Tuning an antibody against an HNH endonuclease domain protein

The target is an AI2M/AI1M-like HNH endonuclease domain-containing protein from Bacillota.

Target sequence: MIHKQKFYLKKPTLGLRLKNNKCEWCGKETNNLKVYQVKKLKDLIDEYAWHVFMKSINRKTLVVCNECFEKINNSNEE

Starting antibody Fv, numbered sequentially along each chain: VH: EVQLVESGGGLVQPGGSLRLSCAASGFTFDEAGMHWVRQSPGKGLEWVARIYTYSGNTRYADSVKGRFTISADTSKNTAYLQMNSLRAEDTAIYYCSRTTFFGPEYIDYWGQGTLVTVSS VL: DIQMTQSPILLSASVGDRVTITCRASQDILSFLAWYQQRTNGSPRLLIYSADVLQSGVPSRFSGSRSGTDFTLTISSLQPEDIADYYCQQYYSGPYTFGAGTKVEIK

Co-folded model of the target and the binder:
Amino acid sequence: MIHKQKFYLKKPTLGLRLKNNKCEWCGKETNNLKVYQVKKLKDLIDEYAWHVFMKSINRKTLVVCNECFEKINNSNEE
Amino acid sequence: EVQLVESGGGLVQPGGSLRLSCAASGFTFDEAGMHWVRQSPGKGLEWVARIYTYSGNTRYADSVKGRFTISADTSKNTAYLQMNSLRAEDTAIYYCSRTTFFGPEYIDYWGQGTLVTVSS
Amino acid sequence: DIQMTQSPILLSASVGDRVTITCRASQDILSFLAWYQQRTNGSPRLLIYSADVLQSGVPSRFSGSRSGTDFTLTISSLQPEDIADYYCQQYYSGPYTFGAGTKVEIK
């Protein structure tokens, strides 16, 4: 499943990704999605799997469910 | 099919060292989170260490920090746990395990385990 | 560290019974909880992740639920092959801690 997301995407807009009703990190189907955003991909130190993923697909954004958004933000405080 | 095969367990005296290996197959190893989890009658299941193979970043449980080193060789699809300054309380079955690459860090595959016994 | 308190320690039930195992987290972990099955002489096997999502290949008699920091694994109709130890694990924040386990047996 995860590899399919990586390879089948033709560069959809953020709006289309929000309409997919799917968390891009955990795969949960939900219409309650948030956007996690970083300023520059090159500044990421690859400590977290979601940062490595975002660099691999060259995207500064990750569309995620509330719980993944909360976990990502809490992990960044560590 | 995902396979994780641990090796390197055995009997060792306190203060000694062992190196555990985990040979992986059936998935893209350089995109994985690899973990060691141990199981003992006294402490049950205890997470030990994790490495992200794609970055080399590591984390350790406080009980093993400074004594154990997790590593990975992506050319051999193998993760390692170097265990130094072993203590009786390190006696356990050591499992190699994997988390999904692009997802939350739940373990979806476990190896068969390798027994480490630390005893005089 | 996040403590996972699992109960009961031992559960004896008859084939066909509905079996419920609980796990309580010492702090909020959202839905980042997994359930594992370990049969005698076997390795742990993932049953449920994200508190209530059934892993592929796991029989539909297994289910999970969450109420706040309380998590439940349910086997709707116990089968002989379900004799095993069951563990919860939080994966919200490292170190990823486990419950002490529940032994399920047929009486």

All structures and binding effects here are computed rather than measured, so they may be mistaken.

Trial 1: what does VH E31T/Y52N do to the starting design, our first parent sequence?

Prediction: Affinity stays about the same, and the parent sequence stands. VH Y52 rests against target Y48, whereas the smaller asparagine only grazes target V52. VH position 31 makes no lasting contact either way. VL S31 also loses its backbone hydrogen bond to target E67, so the contacts do not explain why there is no apparent cost.

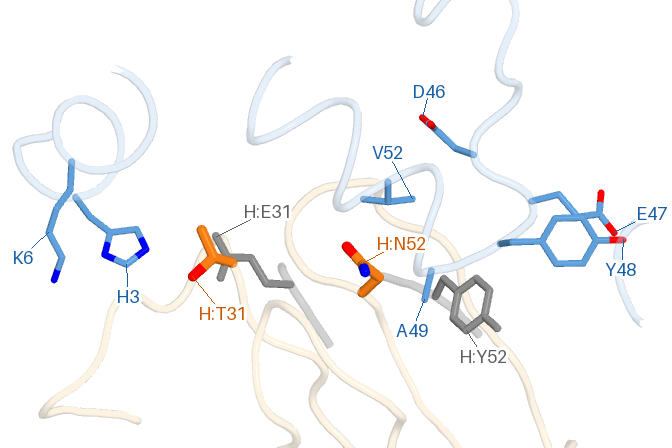
VH E31T/Y52N near target Y48, A49 and V52, with old side chains gray, new ones orange and target residues blue. Only one of the repeated predictions is pictured each time, with dashes for its possible hydrogen bonds; the description keeps to bonds found in a majority of the models.

Trial 2: how does VH Y54L fare together with VL Y92H?

Prediction: Predicted affinity is higher, and both changes enter the parent sequence. The leucine gives up the tyrosine's contact with target V52, while VL position 92 trades a hydrogen bond to target N74 for one from its backbone to target K71. Nearby, VH Y52 gains a hydrogen bond to the backbone of target A49, and VH F101 engages target W25 and A49. The VH loops may be settling more closely, though this trial cannot separate the changes.

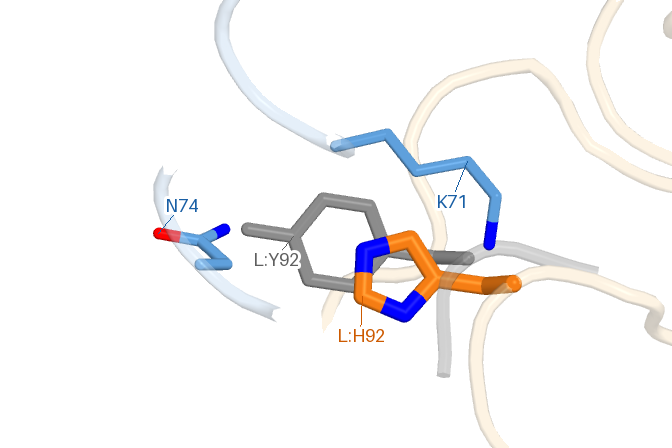
VL Y92H beside target K71 and N74.

Trial 3: what happens with VL S31E?

Prediction: Modelled affinity is far lower, so the serine stays. VL S31 hydrogen bonds to target E67 through its backbone and its hydroxyl. The variant cannot be placed reliably on the target, but a likely problem is that glutamate puts a longer, negatively charged side chain beside another acid.

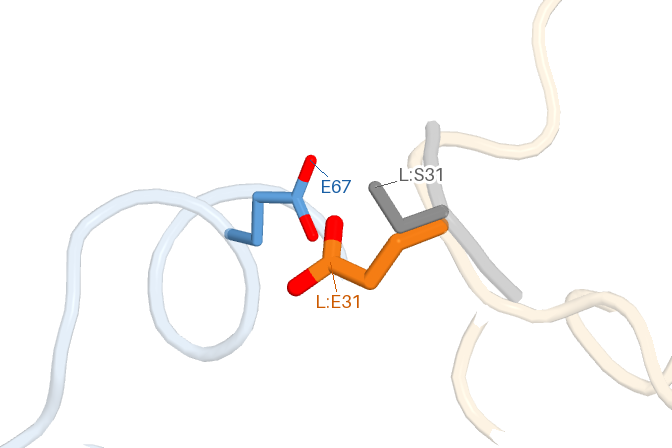
VL S31E laid onto the parent's pose, beside target E67.

Trial 4: what about VH Y52N/R59N?

Prediction: This pair has much lower predicted affinity and is dropped. In the parent, VH Y52 lies against target Y48, A49 and V52, and VH R59 forms a salt bridge with target E47. Asparagine supplies neither a broad ring nor a positive charge, and no dependable binding arrangement emerges. Y52N was tolerated in trial 1, but in a different parent, so R59N cannot take the blame alone.

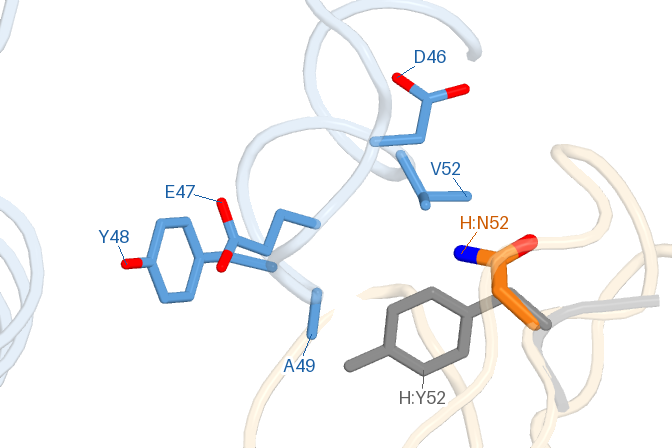
VH Y52N overlaid on the parent's pose, with target E47, Y48, A49 and V52.

Trial 5: how does the design respond to VL S31T?

Prediction: Affinity is computed to be lower, and the change is not kept. Threonine still hydrogen bonds to target E67 and presses against it, but the bond from the binder's backbone disappears. Its extra methyl group may nudge the loop out of the geometry that serine allows.

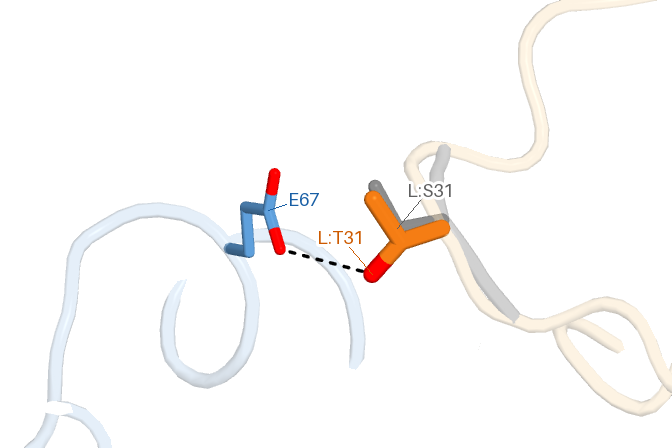
VL S31T next to target E67.

Trial 6: what comes of VH T100R/F101L?

Prediction: Higher predicted affinity makes this the new parent sequence. Leucine keeps the phenylalanine's nonpolar contacts with target A49 and V52, though not its backbone hydrogen bond to target W25. VH position 100 has no stable contact before or after. Elsewhere, VH N57 gains a hydrogen bond to the backbone of target D46 and VL F32 meets target C68, while VH G103 and P104 lose contacts. This mixed exchange offers no clear cause for the gain.

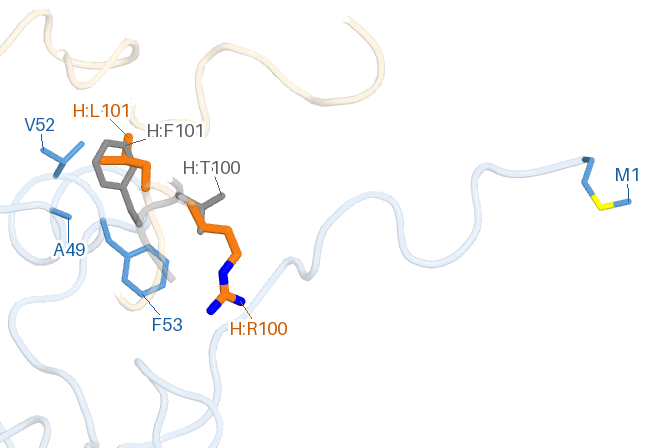
VH T100R/F101L with target A49, V52 and F53.

Trial 7: what is the effect of VL P95T?

Prediction: Computed affinity is essentially unchanged, so proline remains. Neither residue makes a steady contact with the target, and the loop seems to manage without proline's rigid ring.

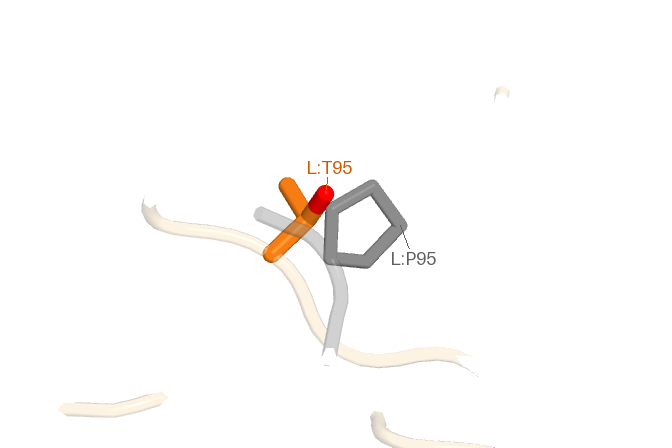
VL P95T, with no target residue close enough to draw.

Trial 8: where does VH S55L/N57K lead?

Prediction: It leads to lower predicted affinity, and neither change is retained. VH position 55 shifts from target D46 to V52, while VH L54 and L101, which both touch V52 in the current parent, lose it. Lysine at VH 57 only brushes target D46 and lacks the asparagine's hydrogen bond to its backbone. The new leucine may crowd its neighbors, and a positive charge near an acid does not guarantee a salt bridge.

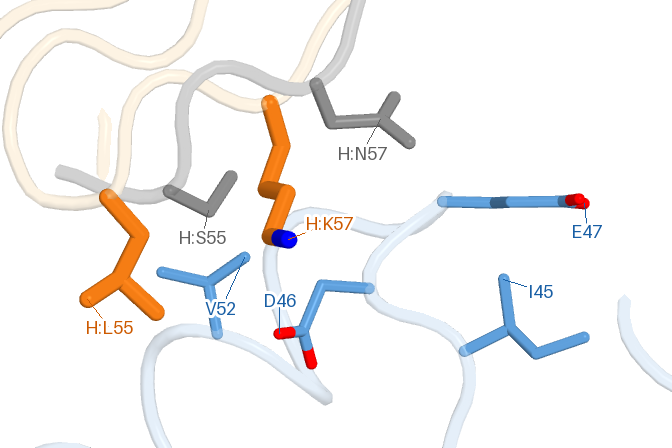
VH S55L/N57K near target I45, D46, E47 and V52.

Trial 9: how does VH Y52M/L101G compare?

Prediction: Expected affinity is lower, leaving the parent sequence in place. Methionine reaches target A49 and V52 but misses Y48, which the tyrosine touched. Glycine has no side chain to replace the leucine against target A49 and V52. Target E47 also loses its hydrogen bond with VH R50 and its salt bridge with VH R59. Thinning the side chains here may loosen the whole patch.

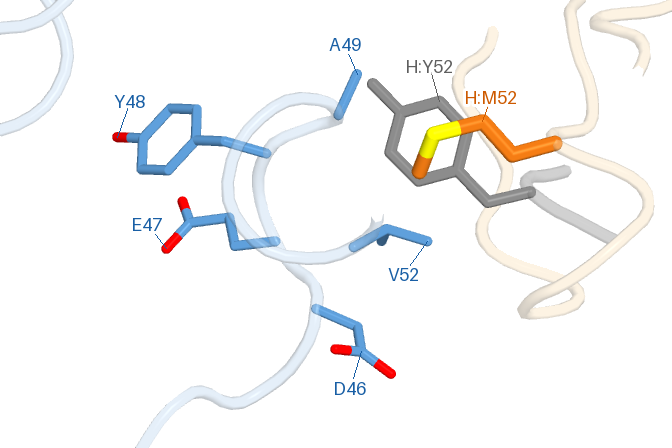
VH Y52M among target E47, Y48, A49 and V52.

Trial 10: what does VL S31D do?

Prediction: Aspartate gives lower modelled affinity and is set aside. The serine's hydrogen bonding gives way to a negative charge close to target E67, and the salt bridge between VL R66 and that glutamate is lost. Repulsion would fit both this result and S31E, while S31T suggests that shape matters too.

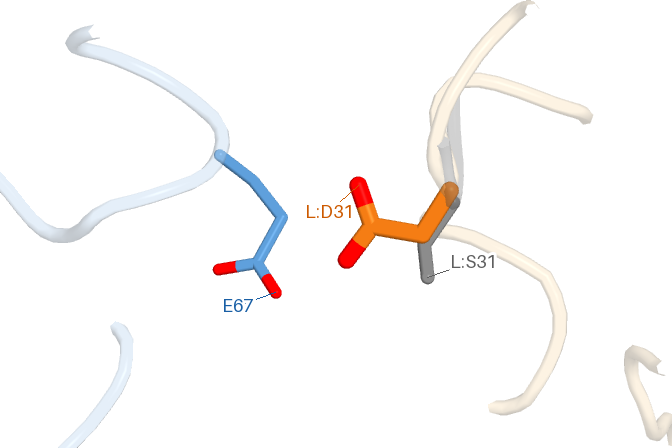
VL S31D alongside target E67.

Trial 11: what if the change is VH P104D?

Prediction: There is little difference in predicted affinity, and the parent sequence keeps its proline. That ring sits against target W25 and C26. Aspartate maintains the C26 contact and hydrogen bonds to W25, so a polar interaction may roughly repay the lost packing.

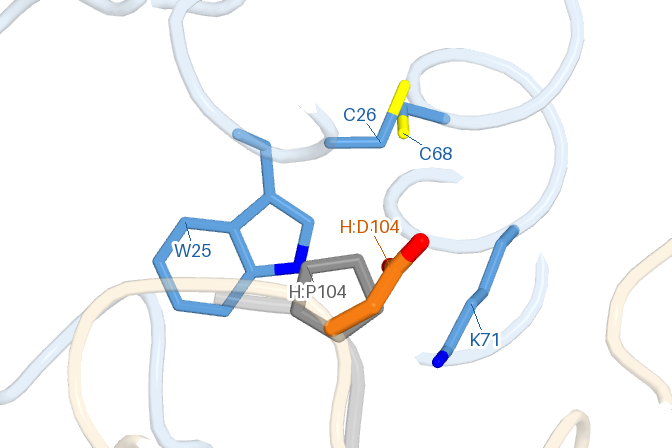
VH P104D with target W25, C26, C68 and K71.

Trial 12: what follows from VH L101R with VL S31G?

Prediction: Affinity comes out far lower in the model, and both are discarded. The variant's position on the target is too uncertain to read new contacts. Arginine brings a charge to where leucine met the nonpolar target A49 and V52, and glycine removes the hydroxyl that bonded to target E67. Either or both could be responsible.

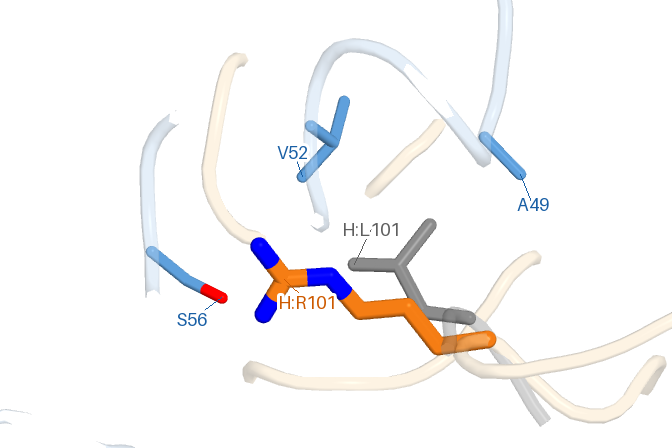
VH L101R placed on the parent's pose, near target A49, V52 and S56.

Trial 13: how do VH L101I/G103A and VL Y91H fare together?

Prediction: Predicted affinity holds about level, so the parent sequence is unchanged. Isoleucine stays on target V52 and swaps A49 for F53, and both new VH residues hydrogen bond to target W25 through their backbones. VL position 91 keeps its bond to target K71, plausibly because that bond uses the backbone. VH E105 gains a salt bridge to K71, but VH N57 loses its bond to target D46. New contacts need not add up to a net gain.

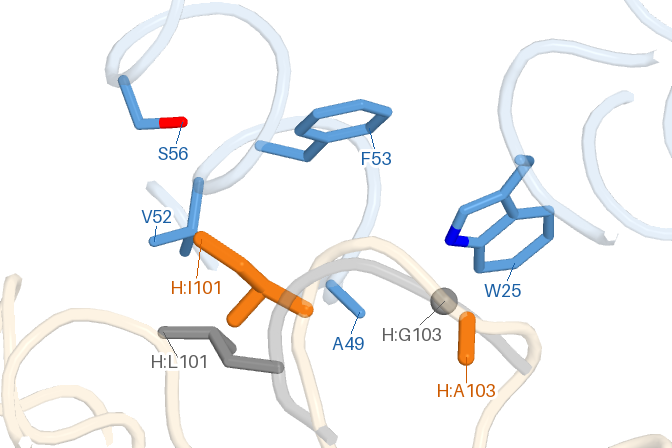
VH L101I/G103A near target W25, A49, V52 and F53.

Trial 14: what about VH G103Y with VL L30P/S31T?

Prediction: The computed affinity is much lower, and none is carried forward. Tyrosine lies against target W25 and C26, where glycine hardly reached W25. On VL, proline keeps the leucine's contact with target E67 but not E70, T31 makes no lasting contact, and R66 loses its salt bridge to E67. Proline may distort this loop, though the bulky tyrosine could contribute as well.

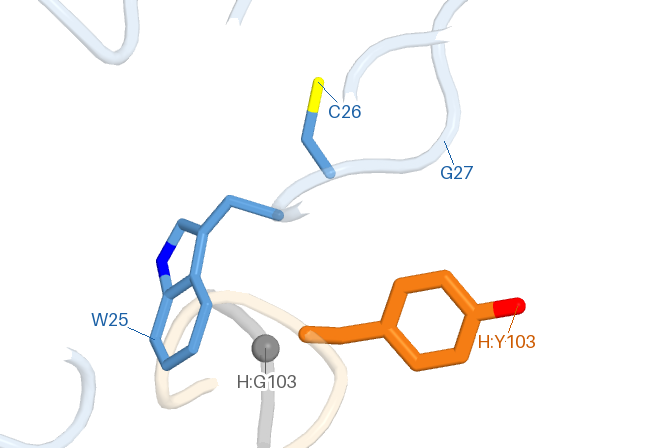
VH G103Y beside target W25, C26 and G27.

Trial 15: what happens when VL H92Y restores the starting residue?

Prediction: Modelled affinity is higher, and tyrosine rejoins the parent sequence. By now the histidine merely rests against target K71. Tyrosine keeps that contact, adds a backbone hydrogen bond to K71 and bonds to target N74, probably helped by its longer reach. This hints that VH Y54L drove the gain in trial 2, although the background has since changed.

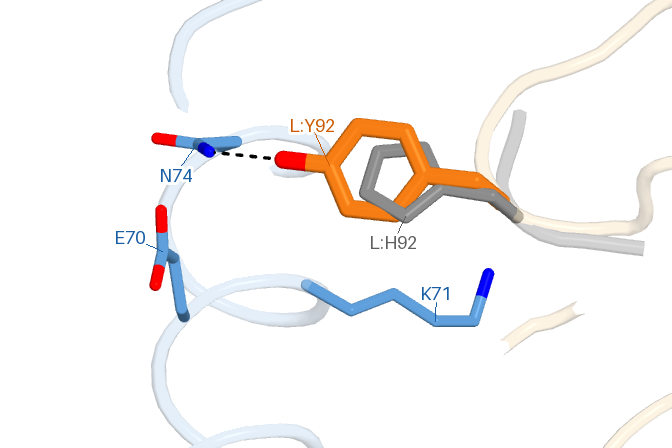
VL H92Y with target E70, K71 and N74.

Trial 16: what is the result of VH G33S with VL G94I/P95D?

Prediction: The combination has higher predicted affinity and becomes the parent sequence. Isoleucine at VL 94 reaches target Y48, offering that ring a nonpolar surface where glycine had no stable contact. The other changed positions have no steady contact before or after. VH F102 also meets target S56 and VH E105 hydrogen bonds to target W25, though some other contacts fade. The isoleucine is a tempting explanation, but it is not tested alone.

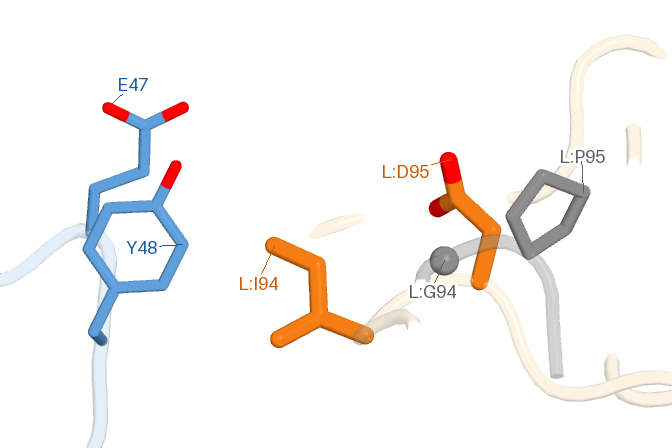
VL G94I/P95D near target E47 and Y48.

Trial 17: how does VH N57K/P104L with VL F32H compare?

Prediction: Affinity is predicted to be lower, so the parent sequence stays. Lysine still touches target D46 but loses the hydrogen bond VH N57 now makes to the backbone of target I45. Leucine, like proline, contacts target C26, but neighboring VH E105 lets go of target W25. Histidine bonds to target E67 and stays on K71 while giving up C68. The cost may be spread across these sites.

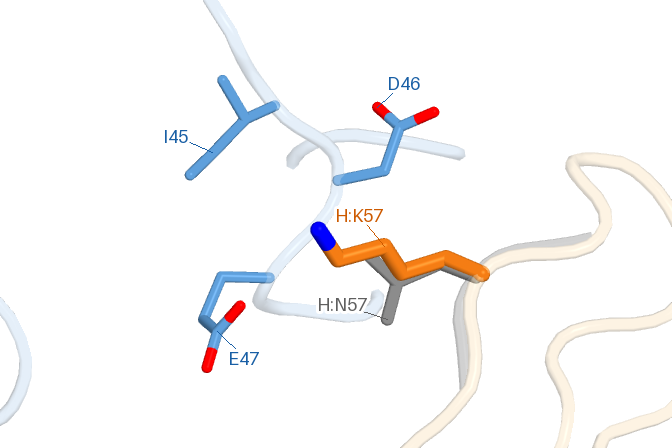
VH N57K next to target I45, D46 and E47.

Trial 18: what do VH R59F and VL F32Y do together?

Prediction: They give far lower predicted affinity and are not adopted. Phenylalanine sets a nonpolar ring against the charged target E47, which the arginine by now only skims. VH R50, Y52 and N57 lose hydrogen bonds to the target backbone at E47, A49 and I45, respectively. Tyrosine at VL 32 keeps target E67 and K71 but loses C68, perhaps for lack of room for its hydroxyl. The share of each change is unknown.

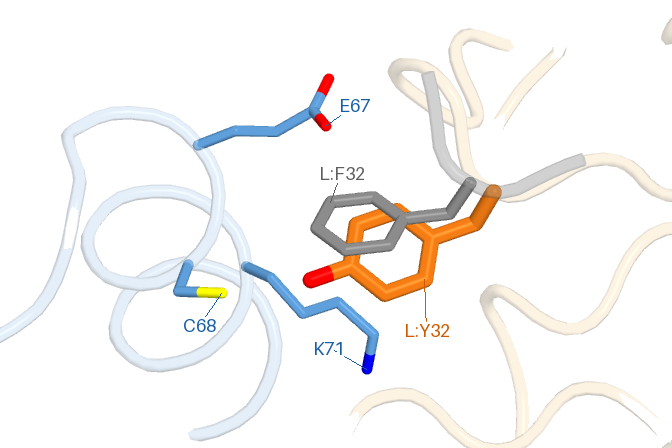
VL F32Y against target E67, C68 and K71.

The best design overall comes from trial 16 and carries VH G33S/Y54L/T100R/F101L and VL G94I/P95D. Its predicted affinity is far higher than that of the starting design, and its interface is modelled with confidence.

Final sequence: VH: EVQLVESGGGLVQPGGSLRLSCAASGFTFDEASMHWVRQSPGKGLEWVARIYTLSGNTRYADSVKGRFTISADTSKNTAYLQMNSLRAEDTAIYYCSRTRLFGPEYIDYWGQGTLVTVSS VL: DIQMTQSPILLSASVGDRVTITCRASQDILSFLAWYQQRTNGSPRLLIYSADVLQSGVPSRFSGSRSGTDFTLTISSLQPEDIADYYCQQYYSIDYTFGAGTKVEIK

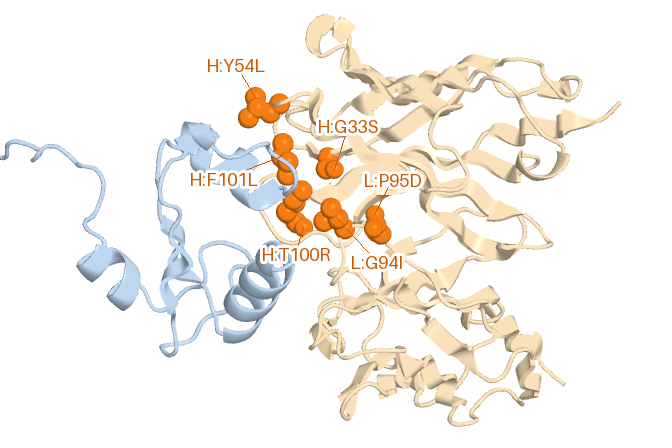
The whole final complex, with the target pale blue, the binder pale orange and side chains that differ from the start as orange spheres.

So what does this target want? Around target E67, the predictions favor a small, neutral hydrogen bonder at VL 31, with serine outperforming threonine and either acid. VL R66 supplies the opposite charge, and VL L30 and F32 provide nonpolar packing. Next door, the backbone of VL 91 holds target K71, and tyrosine is preferred to histidine at VL 92, where it reaches target N74.

Along target I45 to F53, the favored designs offer hydrogen bonds to the target backbone from VH R50, Y52 and N57. They cover target Y48, A49, V52 and F53 with aromatic or aliphatic side chains: VH Y52, L54, L101 and F102, and VL I94. VH E105 links target W25 and K71, while VH 104 accepts proline or aspartate.

The predictions argue most clearly against an acid at VL 31. With less certainty, because these changes came in combinations, they also disfavor glycine or arginine at VH 101, lysine at VH 57, and replacing VH R59, VL L30 or VL F32.